# Nanobody replacements against a DUF2384 domain-containing protein

The target is a DUF2384 domain-containing protein from Hyphomicrobiales.

Target sequence: MTPDQIAALNRAISKLFNRWQVDDELGSRILALDAERYRTWRLGELNCPDDDLRLRLSLLLGIHVQLCTFFSKPERGYAWMAKPNDVFGESPLSMLSSGDLNVLVRLQAYLAAETQAPF

Starting nanobody, numbered sequentially along the chain: QVQLQESGGGLVQAGGSLRLSCAASGHTSSPFVMGWFRQAPGKEREFVGAIRWVLGVASYADSVKDRFTISRDNAKNTVYLEMNNLKPEDTAVYYCAATYRPVRRVSSESEFDYWGQGTQVTVSS

Predicted complex (target, then binder):
């Protein structure tokens, strides 16, 4: 990824966290960043994200894109992320709060499987 | 082997309500979709509604929209059909259906691999 592409990805996920109403504590856990690095990232000043952070950001964008496939109004996808889900026993956002990259990978994979566009 | 067991059918007067249940067993994972179809005497089986399991989003045939509600209980592997404001034309055998693979179209009968034996719903005028 180019520096411009990394910066665009950072901005996109930062805006998505606003739409998902993700506070700083939750956001830092989702991205596996300590509080100082998370604040730097939110300010657009974390210019060299490592491979783990880039992967997390890309998976979050993928989740959003898949939800936009299911819901014609993006607000329904935002609500789905925050709403307790009987399958998970908690909201998707709460599930991601573990900071476990595998949880993020599995959620994106579940949504990809649910598209019903295997053609 | 996957088995689907419907329950809750019966006789009800027009304007009444009835709740059907369908419990799924015999699969190691949750379904991708569970749904309801119905067949009135002398007619082809038709789509009633279905729920996408993980999303928790239901779709309905136009004829039952706003009167019928589908929900699920993940712990029990059970789908429900809550039928309100029932009409004589809702009289049919109601079949539960399930698929454990991704599907494009939840209203298509061919997308469902497993079927229950059906439960009779009779709405008297």
């Amino acid at each position: 990824m180019t520096p411009d592409q990394i910066a665009a990805l950072n901005r996109a996920i930062s805006k998505l966290f606003n739409r998902w109403q993700v506070d700083d504590e939750l956001g830092s856990r989702i991205l596996a960043l300590d509080a100082e690095r998370y604040r730097t990232w939110r300010l657009g000043e974390l210019n060299c994200p490592d491979d783990d952070l880039r992967l997390r950001l890309s998976l979050l964008l993928g989740i959003h894109v898949q939800l936009c496939t299911f819901f014609s109004k993006p607000e329904r996808g935002y609500a789905w992320m925050a709403k307790p889900n009987d399958v998970f026993g908690e909201s998707p956002l709460s599930m991601l709060s573990s900071g476990d990259l595998n949880v993020l990978v599995r959620l994106q994979a579940y949504l990809a499987a649910e598209t019903q566009a295997p053609f | 082997q996957v088995q689907l067991q419907e329950s809750g059918g019966g006789l009800v007067q027009a304007g009444g309500s009835l709740r059907l249940s369908c419990a799924a067993s015999g699969h190691t994972s949750s379904p991708f979709v569970m749904g309801w179809f119905r067949q009135a005497p002398g007619k082809e089986r038709e789509f009633v509604g279905a729920i996408r399991w993980v999303l928790g989003v239901a779709s309905y045939a136009d004829s039952v929209k706003d009167r019928f509600t589908i929900s699920r209980d993940n712990a029990k592997n059970t789908v429900y059909l809550e039928m309100n404001n029932l009409k004589p034309e809702d009289t049919a055998v109601y079949y539960c259906a399930a698929t454990y693979r991704p599907v494009r179209r939840v209203s298509s009968e061919s997308e469902f691999d497993y079927w229950g034996q059906g439960t009779q719903v009779t709405v008297s005028s």

All structures and binding changes are computed, not measured, and reflect how a prediction model rates each variant's interface.

## Round 1: P102→F/R104→M

In the binder's CDR3, P102 rests against target A113 and R104 against target A117. Replacing them with phenylalanine and methionine is expected to reduce affinity sharply. The variant cannot be placed reliably on the target, so its contacts offer no explanation. The starting nanobody remains the working design.

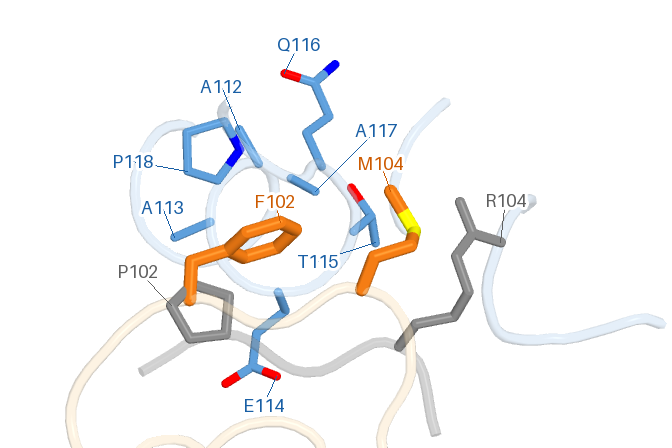
P102→F/R104→M near target A113 and A117, with old side chains gray, new ones orange and target residues blue. Each close-up shows one of several predicted models, with close polar atoms joined by dashes; the text goes by what most predictions agree on, which may be fewer bonds.

## Round 2: F32→L/L55→N/R104→L

Binder F32 in CDR1 touches target A113, and binder R104 touches target A117. L55 in CDR2 lies against target F70 and W80, with a backbone hydrogen bond to the latter. The replacements are expected to reduce affinity greatly and are dropped. No dependable binding mode emerges, though polar asparagine is plausibly a poor partner for those aromatic rings.

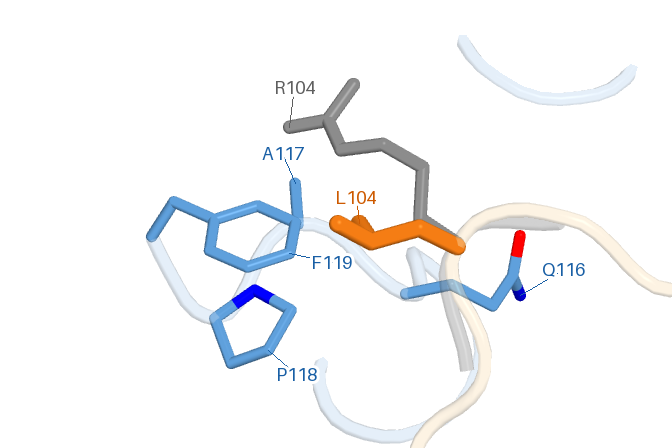
R104→L, overlaid on the working design's pose, near target A117 and F119.

## Round 3: F32→Y/W53→Q/P102→Y

Binder F32 and P102 both meet target A113, while W53 in CDR2 only grazes target V87. A large reduction in affinity is expected, and the working design stands. The variant's placement is uncertain; two tyrosines might crowd the helix around target A113.

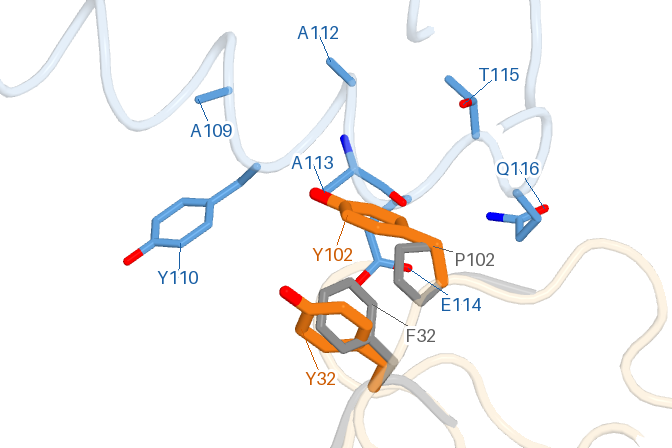
P102→Y and F32→Y, overlaid on the working design's pose, around target A113.

## Round 4: V103→L/R104→M

In CDR3, V103 brushes target Q116 and R104 lies against target A117. This pair is expected to reduce affinity, though less severely than the preceding sets, and is not kept. The modelled complex is too uncertain to show why.

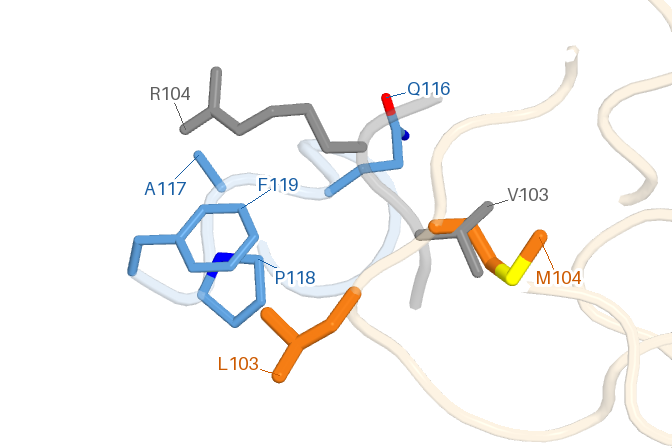
V103→L/R104→M, overlaid on the working design's pose, beside target Q116 and A117.

## Round 5: F32→R/V57→I

Binder F32 contacts target A113, and V57 in CDR2 contacts target F71. Together the replacements are expected to enhance affinity greatly, and the variant becomes the working design.

Binder I57 now reaches target F70 and W80 as well as F71, whereas binder R32 only skims target E114. Binder L55 gains contact with target E114 and a backbone hydrogen bond to target N85. Isoleucine's extra carbon probably fills the aromatic patch better, although neither replacement is tested alone.

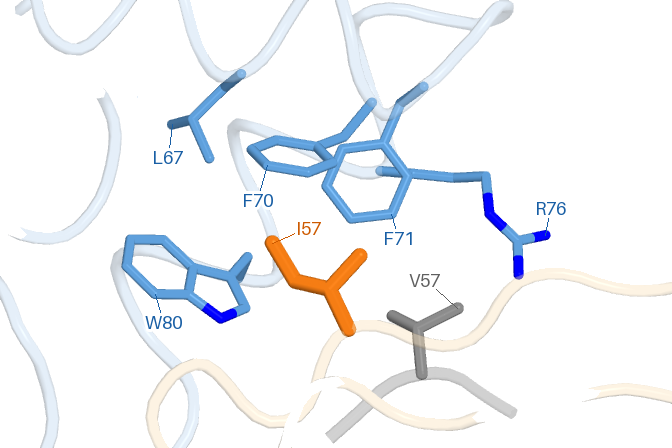
V57→I among target F70, F71 and W80.

## Round 6: L55→M/I57→W

Binder L55 touches target F70, W80, Y110, L111 and E114, with backbone hydrogen bonds to W80 and N85. Binder I57 sits against target F70, F71 and W80. The change is expected to reduce affinity steeply and is discarded. The model finds no convincing arrangement, perhaps because tryptophan is too bulky for the space isoleucine occupies.

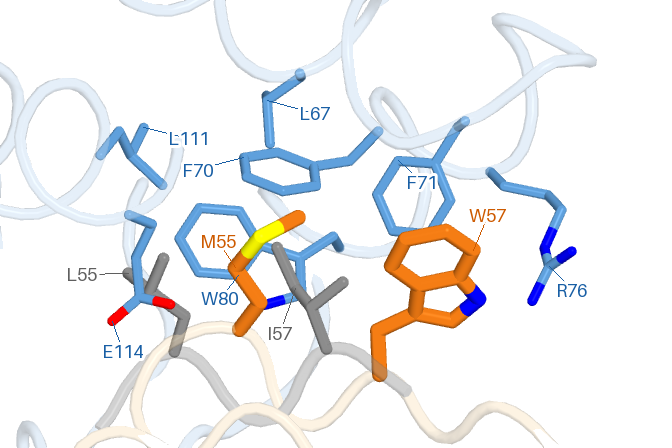
L55→M/I57→W near target F70, F71, W80 and L111.

## Round 7: R32→S/L55→R/I57→F

Binder R32 lightly touches target E114, while binder L55 and I57 cover the patch around target F70 and W80. Affinity is expected to fall substantially, so the working design is retained. The new contacts cannot be established, but arginine at position 55 would bring a charge into largely nonpolar surroundings, which is usually costly.

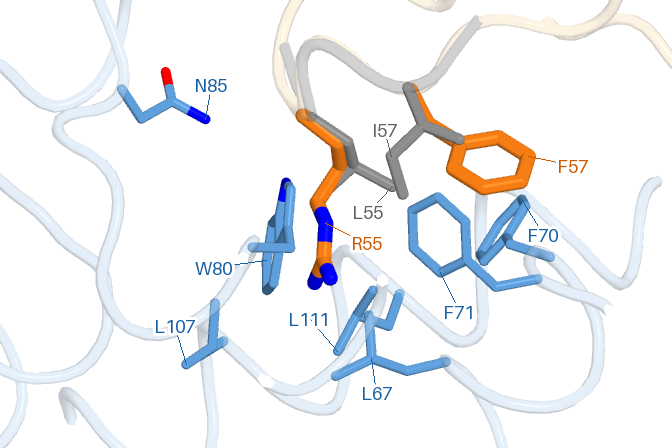
L55→R and I57→F, overlaid on the working design's pose, near target F70, F71 and W80.

## Round 8: R32→Y/R52→Q/I57→F

R52 in CDR2 contacts target F70 and E114, forming both a salt bridge with E114 and a hydrogen bond to its backbone. Binder R32 grazes the same glutamate, and binder I57 meets target F70, F71 and W80. This combination is expected to reduce affinity markedly and is rejected.

The nanobody shifts. Its Y32 touches target A113 and hydrogen-bonds to the backbone of L111, while its Q52 keeps target F70 and bonds to the backbone of Y110. Binder F57 adds target L67 and L111. However, binder V54 loses target F88, and binder L55 loses target N85 and E114. The wider hydrophobic contact apparently cannot offset the missing salt bridge and the displacement.

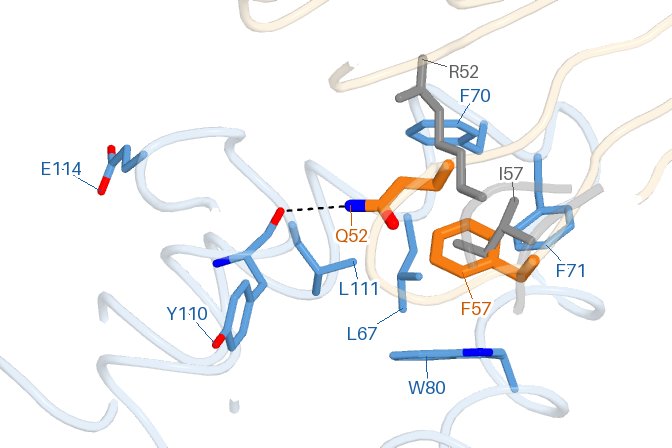
I57→F and R52→Q with target F70, F71, W80, Y110 and E114.

## Round 9: R52→Q/I57→L

Binder R52 pairs with target E114, and binder I57 lies on the target's aromatic patch. A large reduction in affinity is expected, and neither replacement is kept. Although no trustworthy pose results, R52→Q is shared with round 8, which suggests that the salt bridge matters. Leucine's different branching could also contribute.

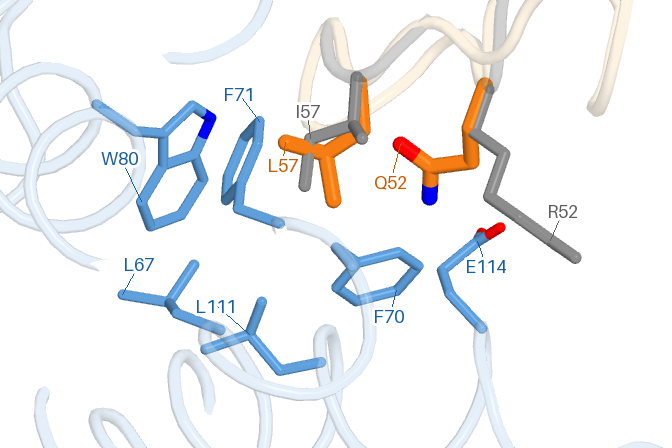
R52→Q/I57→L, overlaid on the working design's pose, near target F70, F71 and E114.

## Round 10: S30→P/F112→Y

Neither S30 in CDR1 nor F112 in CDR3 makes lasting contact with the target. The replacements are expected to enhance affinity, and both enter the working design.

The new residues also lack stable contacts. Elsewhere, binder R32 gains target Y110 and binder P102 gains target A113. Binder R52 keeps its salt bridge to target E114 but loses its other contacts with that residue, and binder L55 loses its bond to target N85. These exchanges do not clearly explain the gain; proline may help indirectly by stiffening CDR1.

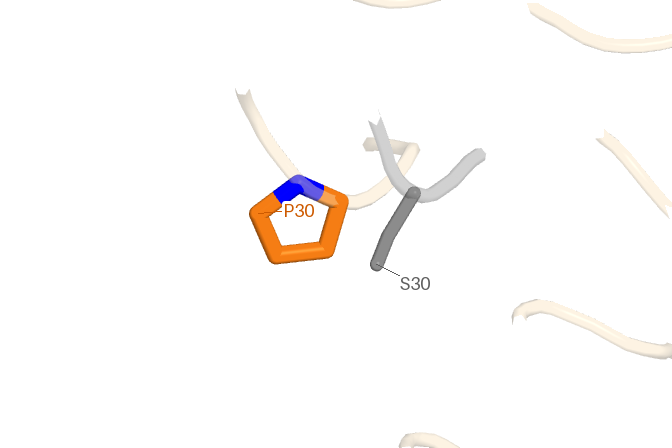
S30→P, with no target residue near enough to be drawn.

## Round 11: R32→G/R52→D

Both binder arginines now form salt bridges with target E114; R32 also touches target Y110, and R52 target F70. Replacing them is expected to reduce affinity heavily, so both stay. The variant has no well-defined placement. A likely cause is that the glutamate loses both partners and would face a repelling aspartate.

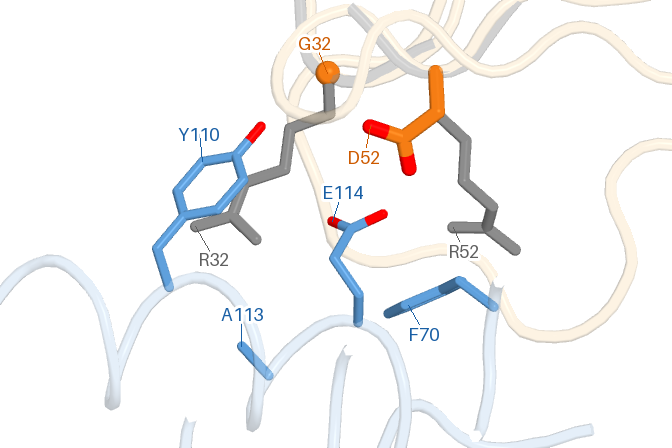
R32→G/R52→D, overlaid on the working design's pose, near target F70, Y110 and E114.

## Round 12: R32→K/L55→K/P102→L

Binder R32 engages target Y110 and E114, and binder P102 meets target A113. Binder L55 contacts target F70, W80 and L111, with a backbone hydrogen bond to W80. The set is expected to reduce affinity strongly and is dropped. Its contacts are unresolved. Lysine preserves the charge at position 32, but at position 55 it probably suits the hydrophobic surface poorly.

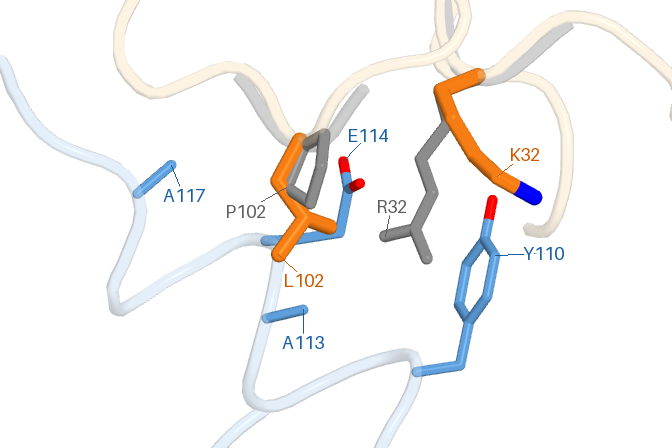
P102→L and R32→K, overlaid on the working design's pose, beside target Y110, A113 and E114.

## Round 13: R32→M/R104→V/E111→W

Binder R32 contacts target Y110 and E114. In CDR3, R104 lies along target T115, A117 and F119 and hydrogen-bonds to the T115 backbone, while binder E111 brushes target P118 and F119. Expected affinity is much reduced, leaving the working design unchanged.

Binder M32 scarcely reaches target E114, binder V104 meets target A117 and P118, and binder W111 also meets P118. Binder R52 and L55 regain hydrogen bonds, but N74 and P102 lose packing against target D86 and A113, respectively. The new nonpolar contacts seem a poor trade for the arginines' salt bridge and hydrogen bond.

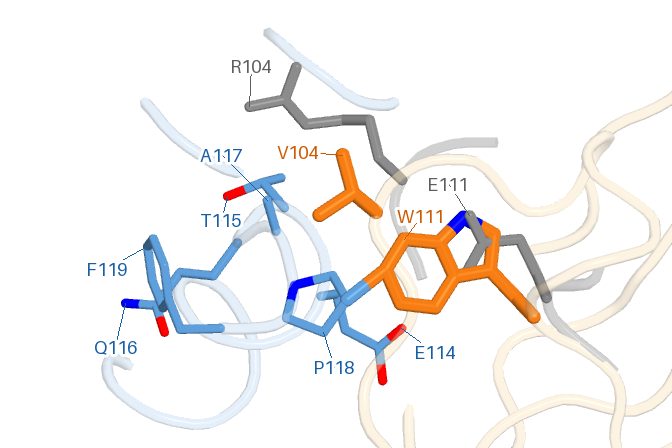
R104→V and E111→W beside target T115, A117, P118 and F119.

## Round 14: V54→R/R104→L

V54 in CDR2 touches target F88 and Y110 and makes a backbone hydrogen bond to N85. Binder R104 spans target T115, A117 and F119. The pair is expected to reduce affinity considerably and is not adopted.

In a shifted pose, binder R54 retains only target Y110, and binder L104 only target T115. Binder R32 and R52 gain hydrogen bonds to the target backbone, but R32 loses target Y110 and its salt bridge to E114. A long, charged side chain at the hydrophobic site may push the nanobody out of position.

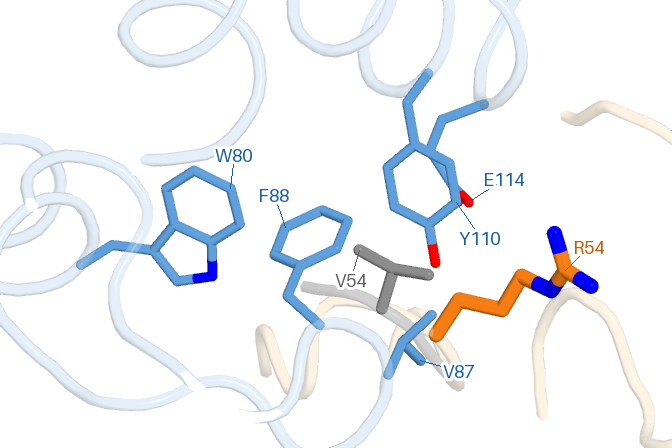
V54→R near target W80, V87, F88 and Y110.

## Round 15: V54→L/V103→A/V106→L

Binder V54 sits against target F88 and Y110. In CDR3, V103 skims target E114 and A117, and V106 has no persistent contact. The replacements are expected to enhance affinity, and all are carried forward.

Binder L54 adds target W80 and V87, and its backbone hydrogen bond moves from target N85 to W80 as binder L55 gives up its own. Framework N74 gains a hydrogen bond to the backbone of target D86. Binder A103 makes marginal contact and L106 no stable one, so fuller packing at position 54 is the likeliest reason, though it is not isolated.

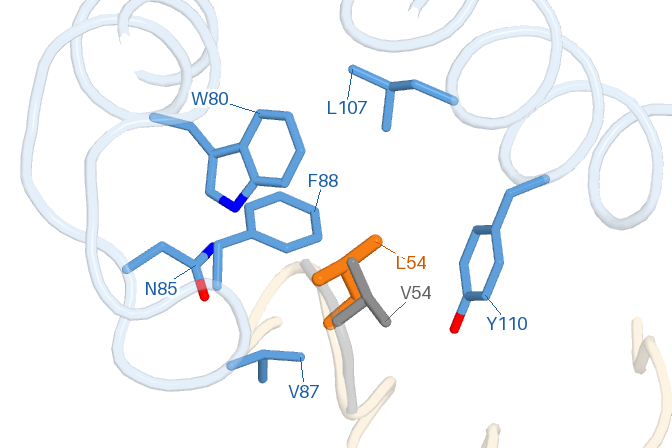
V54→L among target W80, V87, F88 and Y110.

## Round 16: L54→N/A103→R/R105→W

Binder L54 nestles among target W80, V87, F88 and Y110. In CDR3, A103 grazes target E114 and R105 rests on target F119. This variant is expected to reduce affinity sharply and is set aside.

Binder N54 hydrogen-bonds to target N85 and Y110 but loses W80 and F88. Binder R103 makes only glancing contact, and W105 leaves target F119. Although binder L55 gains backbone hydrogen bonds, R52 loses its salt bridge and R32 its packing against target Y110. The added bonds probably cannot repay these losses.

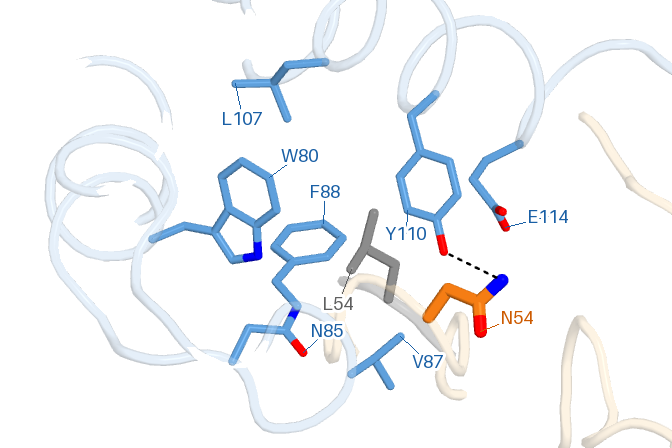
L54→N near target W80, N85, F88 and Y110.

## Round 17: R32→T/L54→F

Binder R32 lies against target Y110, bonds to its backbone and pairs with target E114. Binder L54 fills the neighboring hydrophobic site. A steep reduction in affinity is expected, and the working design stands.

Binder T32 makes no lasting contact, and F54 keeps target V87, F88 and Y110 but loses W80. Binder F54 and L55 form new backbone hydrogen bonds, while framework R72 and N74 lose their polar links to target D86. Threonine appears too short to replace arginine, and phenylalanine may fit less well than leucine.

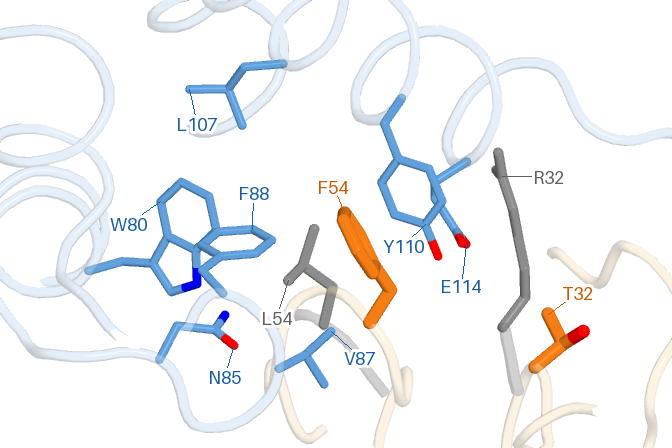
R32→T/L54→F with target W80, F88, Y110 and E114.

## Round 18: R104→F/R105→L

Binder R104 contacts target T115 and A117, and binder R105 contacts target F119. Making both hydrophobic is expected to reduce affinity greatly, so the arginines remain. Without a reliable complex the cause is unclear, although long, flexible side chains may follow the target's terminal loop better.

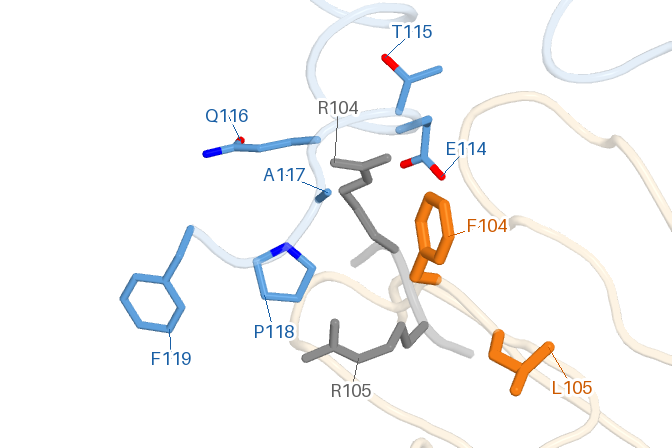
R104→F/R105→L beside target T115, A117 and F119.

## The resulting design: S30→P/F32→R/V54→L/V57→I/V103→A/V106→L/F112→Y

The best design combines rounds 5, 10 and 15. Its interface is predicted with confidence, and its replacements are expected to enhance affinity greatly over the starting nanobody.

Final sequence: QVQLQESGGGLVQAGGSLRLSCAASGHTSPPRVMGWFRQAPGKEREFVGAIRWLLGIASYADSVKDRFTISRDNAKNTVYLEMNNLKPEDTAVYYCAATYRPARRLSSESEYDYWGQGTQVTVSS

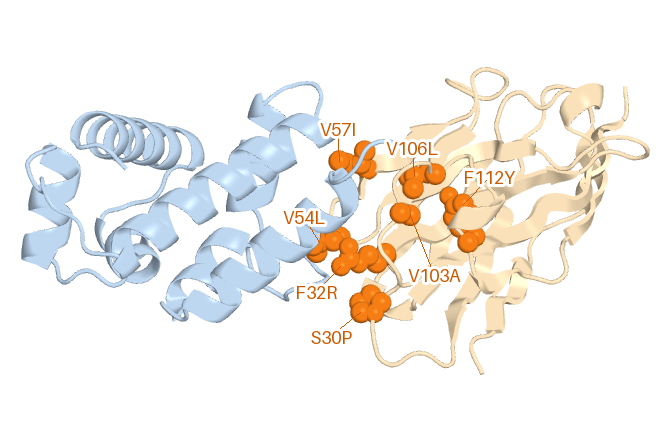
The whole final complex, with the target pale blue, the binder pale orange and side chains that differ from the start as orange spheres.

## What the predictions favor

Because every round combines replacements, preferences at single positions are inferences. The predictions favor medium-sized aliphatic side chains in CDR2: L54 against target W80, V87, F88 and Y110; L55 against target F70, W80 and L111; and I57 against target F70 and F71. Beside this hydrophobic core, they favor arginines at binder positions 32 and 52, each pairing with target E114 while lying against an aromatic ring.

At the edges, framework R72 and N74 hold target D86, although neither is varied. In CDR3, the predictions favor keeping compact P102 against target A113, and R104 and R105 along target T115, A117 and F119. They disfavor variants with charged or polar residues at binder positions 54 and 55, aromatic rings at 54, 57 or 102, or the loss of any of the arginines at 32, 52, 104 and 105.